The starting design was a nanobody directed against RNA 2',3'-cyclic phosphodiesterase.

Target sequence: MRCFIAVDIPERVKKEVMRATERARRSHRDLKWVEEENLHITLKFLGEVEKEKIEKVKRVLDMITRAEAPFNLTTSDFGTFPKRGALRVFWLGIEGDLEEIKRLQERIDRELLKIGFDKEDREFTPHLTLARAKRYSRERVSLEDLDLDSVSGRSFRINEVILYESILRPEGPLYRKISVFKLRGR

Starting nanobody: QVQLQESGGGLVQAGDSLRLSCTTSGSTFSTLIFGWFRQAPGEEREFGASIKRSGGTDYADSVKGRFTISRDNAKNTVYLQMNSLKAEDTAVYYCAADDVPFYVDGDDYYYWGQGTQVTVSS

A model of the two together, with the target as the first chain:
Amino acid sequence: MRCFIAVDIPERVKKEVMRATERARRSHRDLKWVEEENLHITLKFLGEVEKEKIEKVKRVLDMITRAEAPFNLTTSDFGTFPKRGALRVFWLGIEGDLEEIKRLQERIDRELLKIGFDKEDREFTPHLTLARAKRYSRERVSLEDLDLDSVSGRSFRINEVILYESILRPEGPLYRKISVFKLRGR
Amino acid sequence: QVQLQESGGGLVQAGDSLRLSCTTSGSTFSTLIFGWFRQAPGEEREFGASIKRSGGTDYADSVKGRFTISRDNAKNTVYLQMNSLKAEDTAVYYCAADDVPFYVDGDDYYYWGQGTQVTVSS
Repeated sequence: MRCFIAVDIPERVKKEVMRATERARRSHRDLKWVEEENLHITLKFLGEVEKEKIEKVKRVLDMITRAEAPFNLTTSDFGTFPKRGALRVFWLGIEGDLEEIKRLQERIDRELLKIGFDKEDREFTPHLTLARAKRYSRERVSLEDLDLDSVSGRSFRINEVILYESILRPEGPLYRKISVFKLRGR
Repeated sequence: QVQLQESGGGLVQAGDSLRLSCTTSGSTFSTLIFGWFRQAPGEEREFGASIKRSGGTDYADSVKGRFTISRDNAKNTVYLQMNSLKAEDTAVYYCAADDVPFYVDGDDYYYWGQGTQVTVSS
């Protein structure tokens, strides 16, 4: 099964993000928009994971989360990749307890290396993916074209790490929680 | 922009091997991640294999143990070695690449080649 490790966004923050992007979502249906229920912050993508290895992943996450305390995050500014010109990825930046989430991500990456997962070769930058450009779209959309309300400065607490299954469907991905791990450190 | 060109497809017999190649231009090869996808007539495009910049690989269950993805940074080329081919492996094979600096969903690649046909006859 194809899996990833993430932290969730509280429902109230998801609703605020949806309101802030509502007009852009209506105006730019040629983008692949992330649905409200699928909004999350990815810590590590695992790719295809065999059933035996899933149990090893669960034990690693249980060990890590027992030692890590809950922390607070805050929404920041919208951004795109590339920074200028036609966007390929549209996202919401994350601030707050950045050292805590970075330490959590680094520990997950390091411990999973020990059980046969590749080390992440991209720098970790916490963010909330909102949309991607479609491969065949001729429409060139930049950040300035998006009619957005501000949603920066919304604070929320992270209490859990989630192991997700990603199920690809024609209408978009379905994310199913395999396991939830509470942050229990001090 | 990155451009991808597949080659090495053709008609083969069941049980045969083929090696597909994907050459890149227009960007620094070493900063890209790559995947191979395939699409049989009337079906949706399906993940086959991927390779990270570090050389780490991932495979769909349907090809695991038979297919091998590799990269040669000196030749700016990604390969798909396909062994023990079956009639079910008949498809157009697409090379894909991405250079996004952070995580997005792992099968969502931005750059795609035109594809190369592989036909496996019994």

Numbering runs sequentially along each chain, without an antibody scheme. Every structure and binding outcome described here was computed rather than measured.

The nanobody made most of its contacts through CDR3, which lay across the target's strands. The binder's Val100, Pro101 and Phe102 covered a largely hydrophobic patch formed by target Phe81, Val89, Trp91 and His127. Nearby, CDR3 aspartates paired with target Lys32, Arg88 and Arg132. CDR2 reached target Arg2 and the loop around Asp121. Each design below made substitutions in the incumbent, the best binder up to that point, and was compared with it.

## Design 1: Pro101 and Asp108

Pro101 to Tyr and Asp108 to Tyr were made together in CDR3. The proline had rested on target Phe81, while the aspartate formed a salt bridge with target Lys32 and a backbone hydrogen bond to Arg132. The design ranked worse and had no reliable pose. Lost loop rigidity, lost charge or added bulk could each have been responsible.

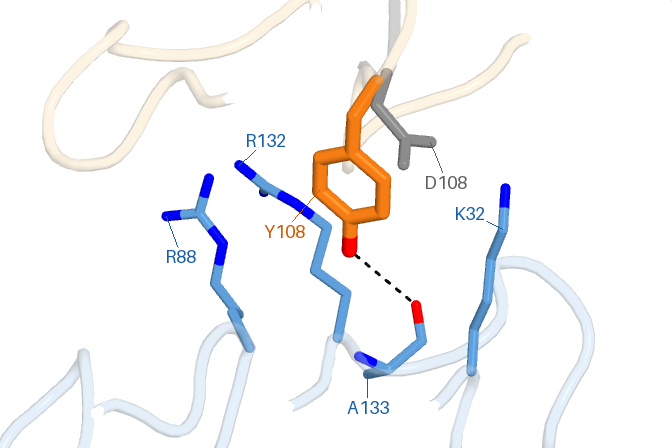
Asp108 to Tyr near target Lys32, Arg88 and Arg132, with the old side chain gray, the new one orange and target residues blue. In every panel, a dashed line is a polar contact in that particular model; the description keeps to bonds found in a majority of the models.

## Design 2: Phe102 and Tyr103

This design combined Phe102 to Tyr, in the hydrophobic patch, with Tyr103 to Lys, where the ring had touched target Thr42. It was expected to be a weaker binder, and its placement was uncertain. Both substitutions added polarity, which may be costly on burial, but their effects were not separated.

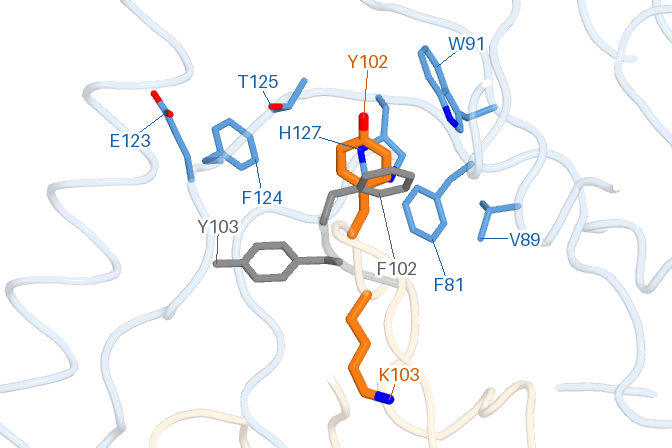
Phe102 to Tyr and Tyr103 to Lys near target Val89, Trp91, Phe124 and His127.

## Design 3: Asp99 and Gly106

Asp99 to Glu lengthened a side chain paired with target Arg88, and Gly106 to Ala added a methyl group where there had been no steady contact. The predicted effect was negative. With no dependable pose, neither substitution could be singled out.

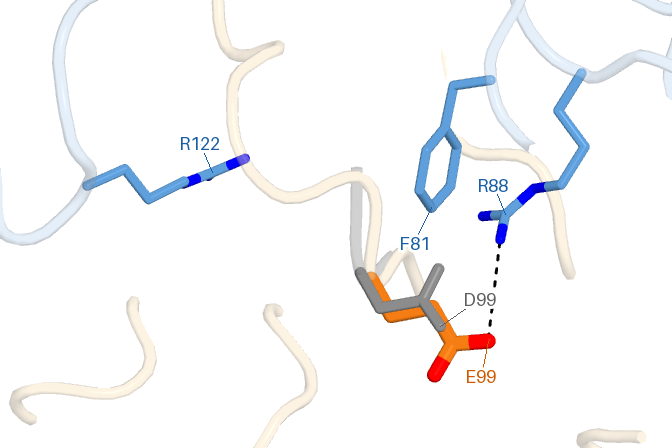
Asp99 to Glu near target Phe81, Arg88 and Arg122.

## Design 4: Asp108

Asp108 to Thr removed the carboxylate facing target Lys32 and Arg132. The variant underperformed in silico and could not be placed confidently. Because this substitution came alone, it suggested that this basic site favored a negative charge.

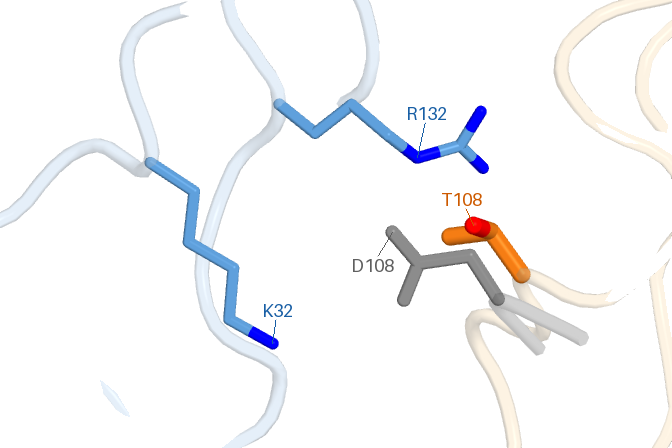
Asp108 to Thr beside target Lys32 and Arg132.

## Design 5: Tyr110

Tyr110 to Asn replaced a CDR3 ring lying against target Arg88 and Ala133. It was predicted to impair binding, and no clear pose emerged. A small amide probably could not replace the broad surface that an aromatic ring offers an arginine.

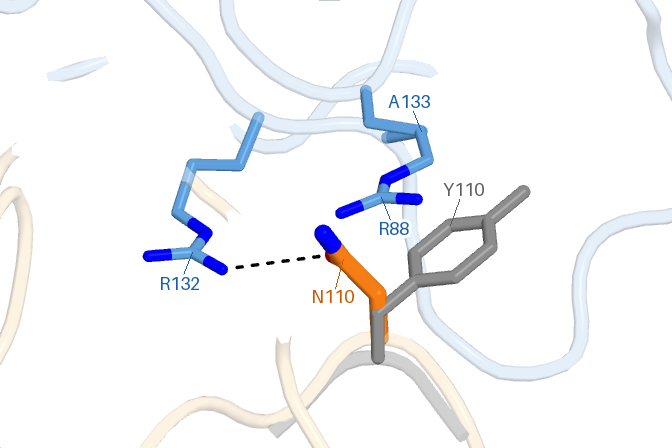
Tyr110 to Asn near target Arg88, Arg132 and Ala133.

## Design 6: Asp107 and Asp108

Asp107 to Gly, at a contact with target Leu168, accompanied Asp108 to Thr, at the salt bridge with target Lys32. The pair ranked worse, without a trustworthy pose. Thr108 had already been unfavorable alone, so little could be learned about the glycine.

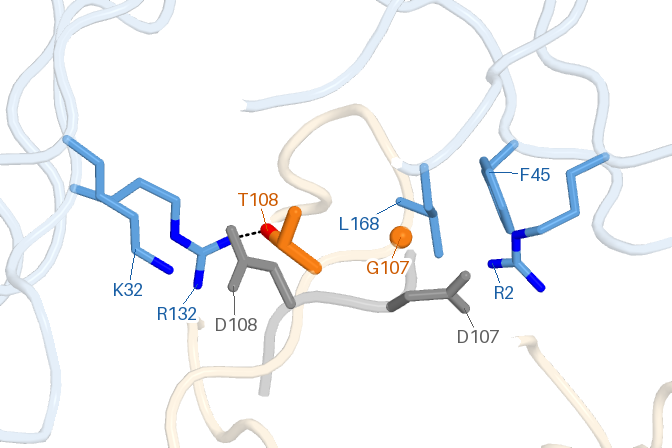
Asp107 to Gly and Asp108 to Thr near target Lys32, Arg132 and Leu168.

## Design 7: Asp108

Asp108 to Glu extended the acid facing target Lys32 and Arg132 by one carbon. The design ranked about level with the incumbent and was not adopted. Glutamate retained the salt bridge and the packing on Arg132, though not the backbone hydrogen bond. Charge apparently mattered more here than exact length.

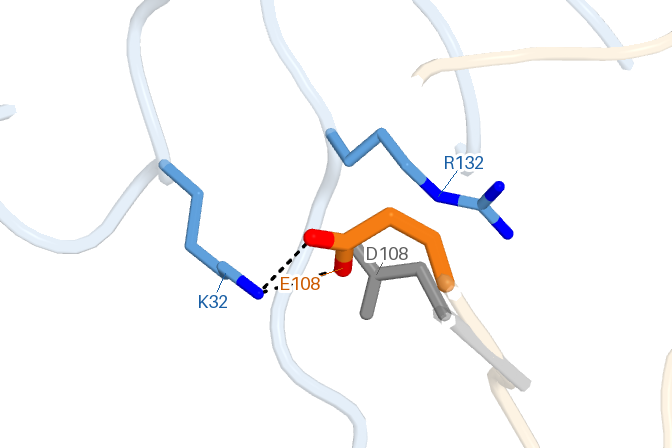
Asp108 to Glu beside target Lys32 and Arg132.

## Design 8: Arg53 and Tyr103

Arg53 to Ile changed a CDR2 residue with a backbone hydrogen bond to target Asp121, and Tyr103 to Ile changed the ring on target Thr42. This design outperformed the incumbent in silico and replaced it.

Ile53 only grazed Asp121, but Ile103 settled against target Glu120 and Phe124 and made a main-chain hydrogen bond with Glu123. The binder's Asp105 also gained hydrogen bonds to target His40 and Thr42. A more compact side chain at 103 may have let CDR3 seat better, although neither substitution was tested alone.

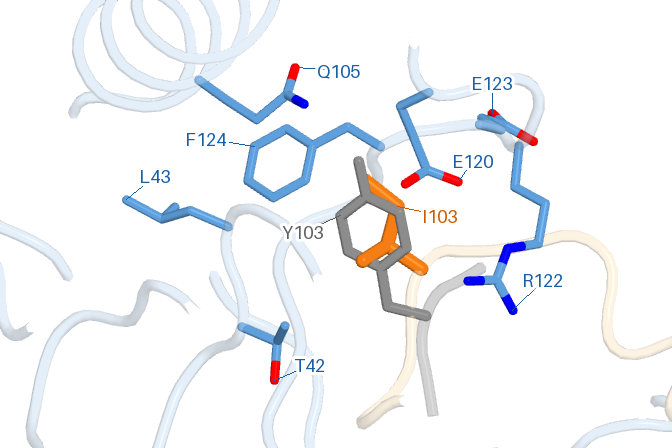
Tyr103 to Ile near target Thr42, Glu120, Glu123 and Phe124.

## Design 9: Tyr110

Tyr110 to Phe took the hydroxyl off the ring contacting target Arg88 and Ala133. The predicted effect was neutral, so the tyrosine stayed. Phenylalanine made the same contacts. Taken with the asparagine variant, this implied that the ring was the useful part.

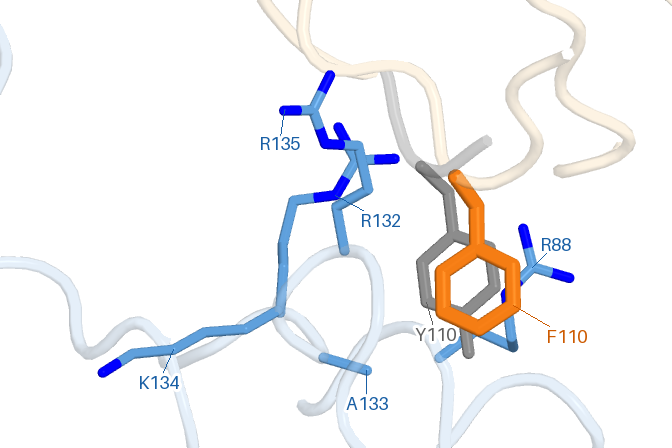
Tyr110 to Phe near target Arg88, Ala133 and Arg135.

## Design 10: Asp98 and Phe102

Asp98 to Pro removed an acid paired with target Arg88 and Arg132, while Phe102 to Ala removed the ring on target Phe81, Val89 and His127. The result was expected to be a much weaker binder and lacked a credible pose. Lost charge pairing, a constrained backbone and an uncovered hydrophobic patch were all plausible causes.

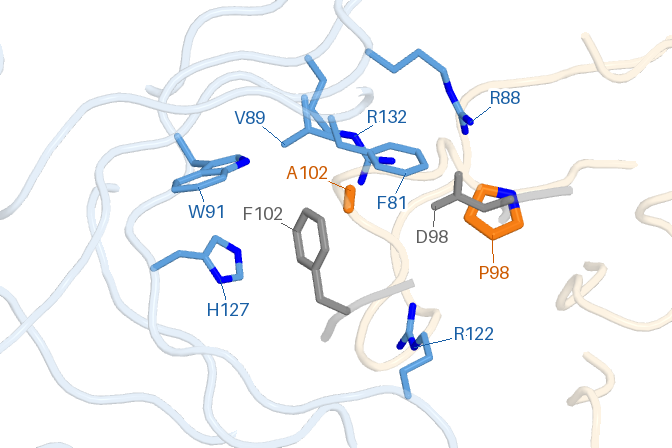
Asp98 to Pro and Phe102 to Ala, overlaid on the incumbent's pose near target Arg88, Val89, His127 and Arg132.

## Design 11: Asp58 and Asp108

Asp58 to Arg reversed a CDR2 charge that had paired with target Arg2, beside Gly47 and Glu48. It came with Asp108 to Glu, at the contact with target Lys32 and Arg132. The combination was predicted to impair binding.

Glu108 preserved its contacts, whereas Arg58 lost the salt bridge and merely brushed the surface. The binder's framework Phe47 also came away from target Arg2. Since Glu108 had been neutral earlier, placing a positive charge near Arg2 was the likelier cause.

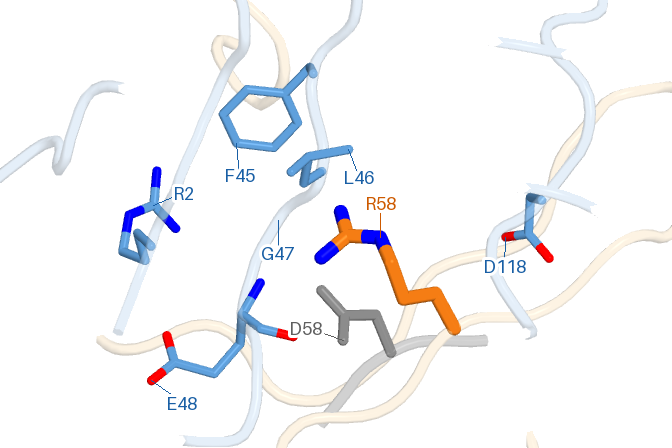
Asp58 to Arg near target Arg2, Gly47 and Glu48.

## Design 12: Ile103

Ile103 to Ser shrank the residue seated against target Glu120, Glu123 and Phe124. It ranked worse. Serine held no stable contact, and the binder's Asp98, Phe102 and Asp105 each lost an interaction. The isoleucine's nonpolar bulk seemed to steady the surrounding loop.

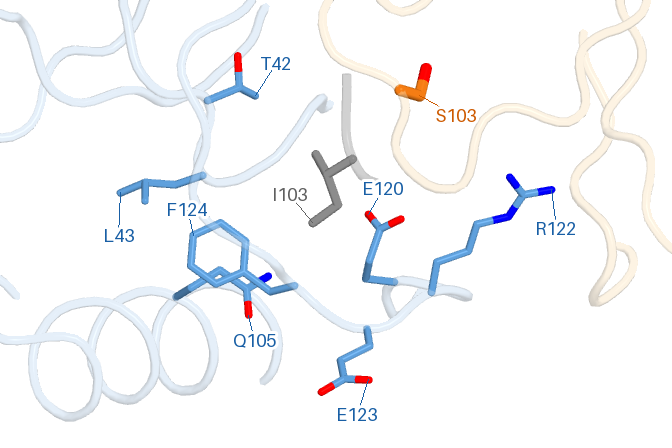
Ile103 to Ser near target Glu120, Glu123 and Phe124.

## Design 13: Ser54 and Gly106

Ser54 to Leu altered a CDR2 residue whose backbone bonded to target Asp121, and Gly106 to Ser altered one that scarcely reached target Phe45. The predicted effect was strongly positive, and this became the incumbent.

Leu54 lay against Asp121, and Ser106 reached target Pro173. The binder's Ile103 gained contacts with target Leu43 and Lys44 while giving up its bond to Glu123. Added contact surface or a less flexible CDR3 could explain the gain, which could not be assigned to either substitution.

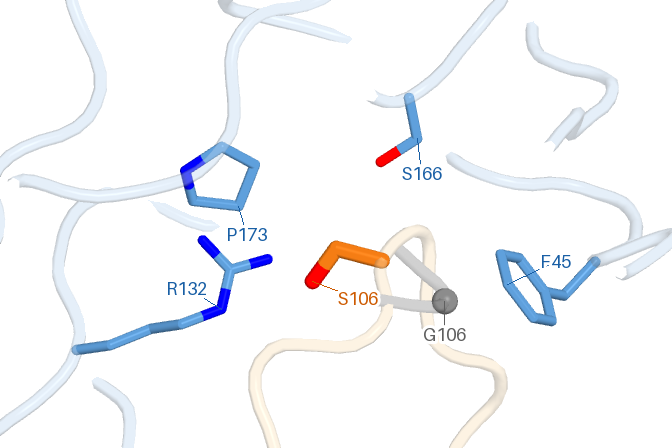
Gly106 to Ser near target Phe45, Ser166 and Pro173.

## Design 14: Val100

Val100 to Ser replaced a residue that touched target Phe81 and made a backbone hydrogen bond to Arg122. The substitution was predicted to improve binding and was carried forward.

Serine kept the hydrogen bond but lost Phe81. The binder's Phe102 and Ile103 gained contacts with target Thr125 and Thr42, respectively, while its Asp98 and Asp105 lost some. A smaller residue may have let the loop resettle, but these mixed changes did not clearly explain the result.

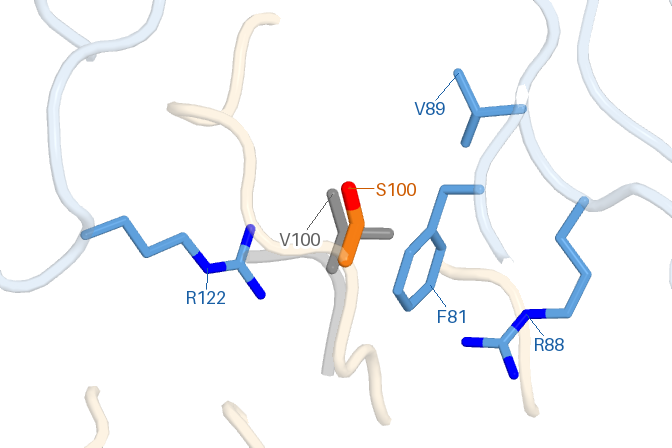
Val100 to Ser near target Phe81 and Arg122.

## Design 15: Asp98 and Phe102

Asp98 to Ser removed an acid now paired with target Arg122, and Phe102 to Tyr added a hydroxyl among target Val89, Trp91, Thr125 and His127. The design underperformed badly in silico, with no convincing pose. Every design that changed Phe102 had fared poorly, hinting at a snug nonpolar site, but each had carried a second substitution.

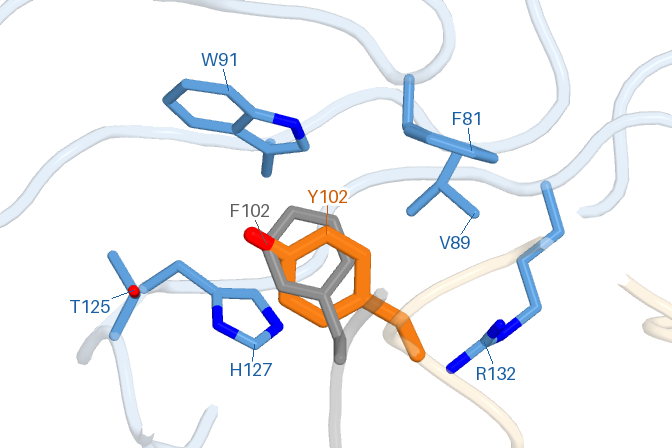
Phe102 to Tyr near target Val89, Trp91, Thr125 and His127.

## Design 16: Asp105

Asp105 to Met replaced an acid that hydrogen-bonded to target His40, Thr42 and Tyr175 and formed a salt bridge with Arg132. The variant was expected to be a weaker binder. Methionine lay against target Phe4 and Phe45 but made none of those polar interactions, and the hydrophobic contact apparently could not compensate.

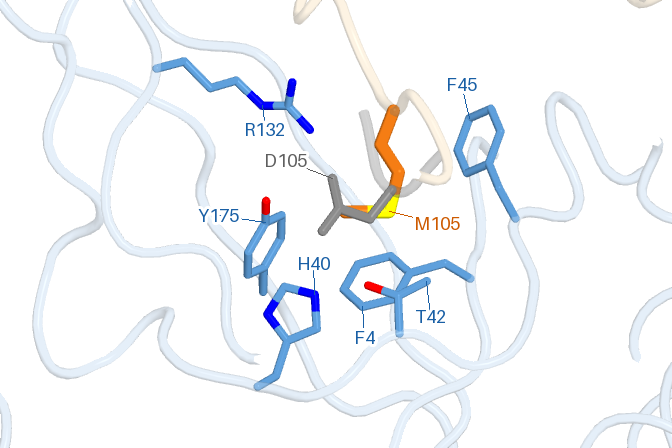
Asp105 to Met near target His40, Thr42, Arg132 and Tyr175.

## Design 17: Val104

Val104 to Leu enlarged a CDR3 side chain now resting on target Phe45. It ranked better and became the incumbent. Leucine kept the same partner, with small contact gains and losses elsewhere. Its longer reach may have covered the ring better, though the contacts alone did not establish that.

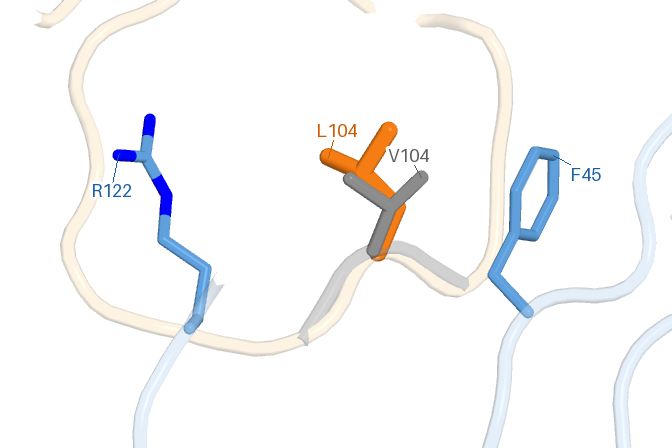
Val104 to Leu near target Phe45 and Arg122.

## The resulting nanobody

The best design overall carried Arg53 to Ile, Ser54 to Leu, Val100 to Ser, Tyr103 to Ile, Val104 to Leu and Gly106 to Ser. It ranked far better than the start, and its interface was predicted with confidence.

Final sequence: QVQLQESGGGLVQAGDSLRLSCTTSGSTFSTLIFGWFRQAPGEEREFGASIKILGGTDYADSVKGRFTISRDNAKNTVYLQMNSLKAEDTAVYYCAADDSPFILDSDDYYYWGQGTQVTVSS

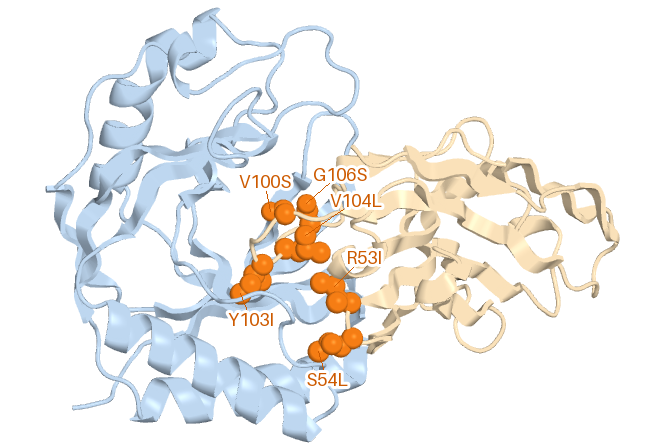
The final complex, with the target pale blue, the binder pale orange and the substituted side chains as orange spheres.

## What the predictions favored

The predictions favored a CDR3 with a nonpolar center and well-placed acids. Binder position 103 preferred isoleucine to serine beside target Phe124, and 104 preferred leucine to valine on target Phe45. Phe102 appeared worth keeping on target Val89, Trp91 and His127, although it was never changed alone. Position 110 needed an aromatic ring against target Arg88.

Among the binder's acids, Asp105 served the polar site at target His40, Arg132 and Tyr175, and either aspartate or glutamate at 108 suited target Lys32. Paired substitutions gave less direct support for keeping Asp58 by target Arg2, and Asp98 and Asp99 by target Arg122 and Arg88. Serine was favored over valine at 100, while Ile53, Leu54 and Ser106 were supported only as members of pairs.

The changes to avoid, on these predictions, were neutralizing the acids at 105 or 108, putting small polar residues at 103 or 110, and probably bringing a positive charge up to target Arg2.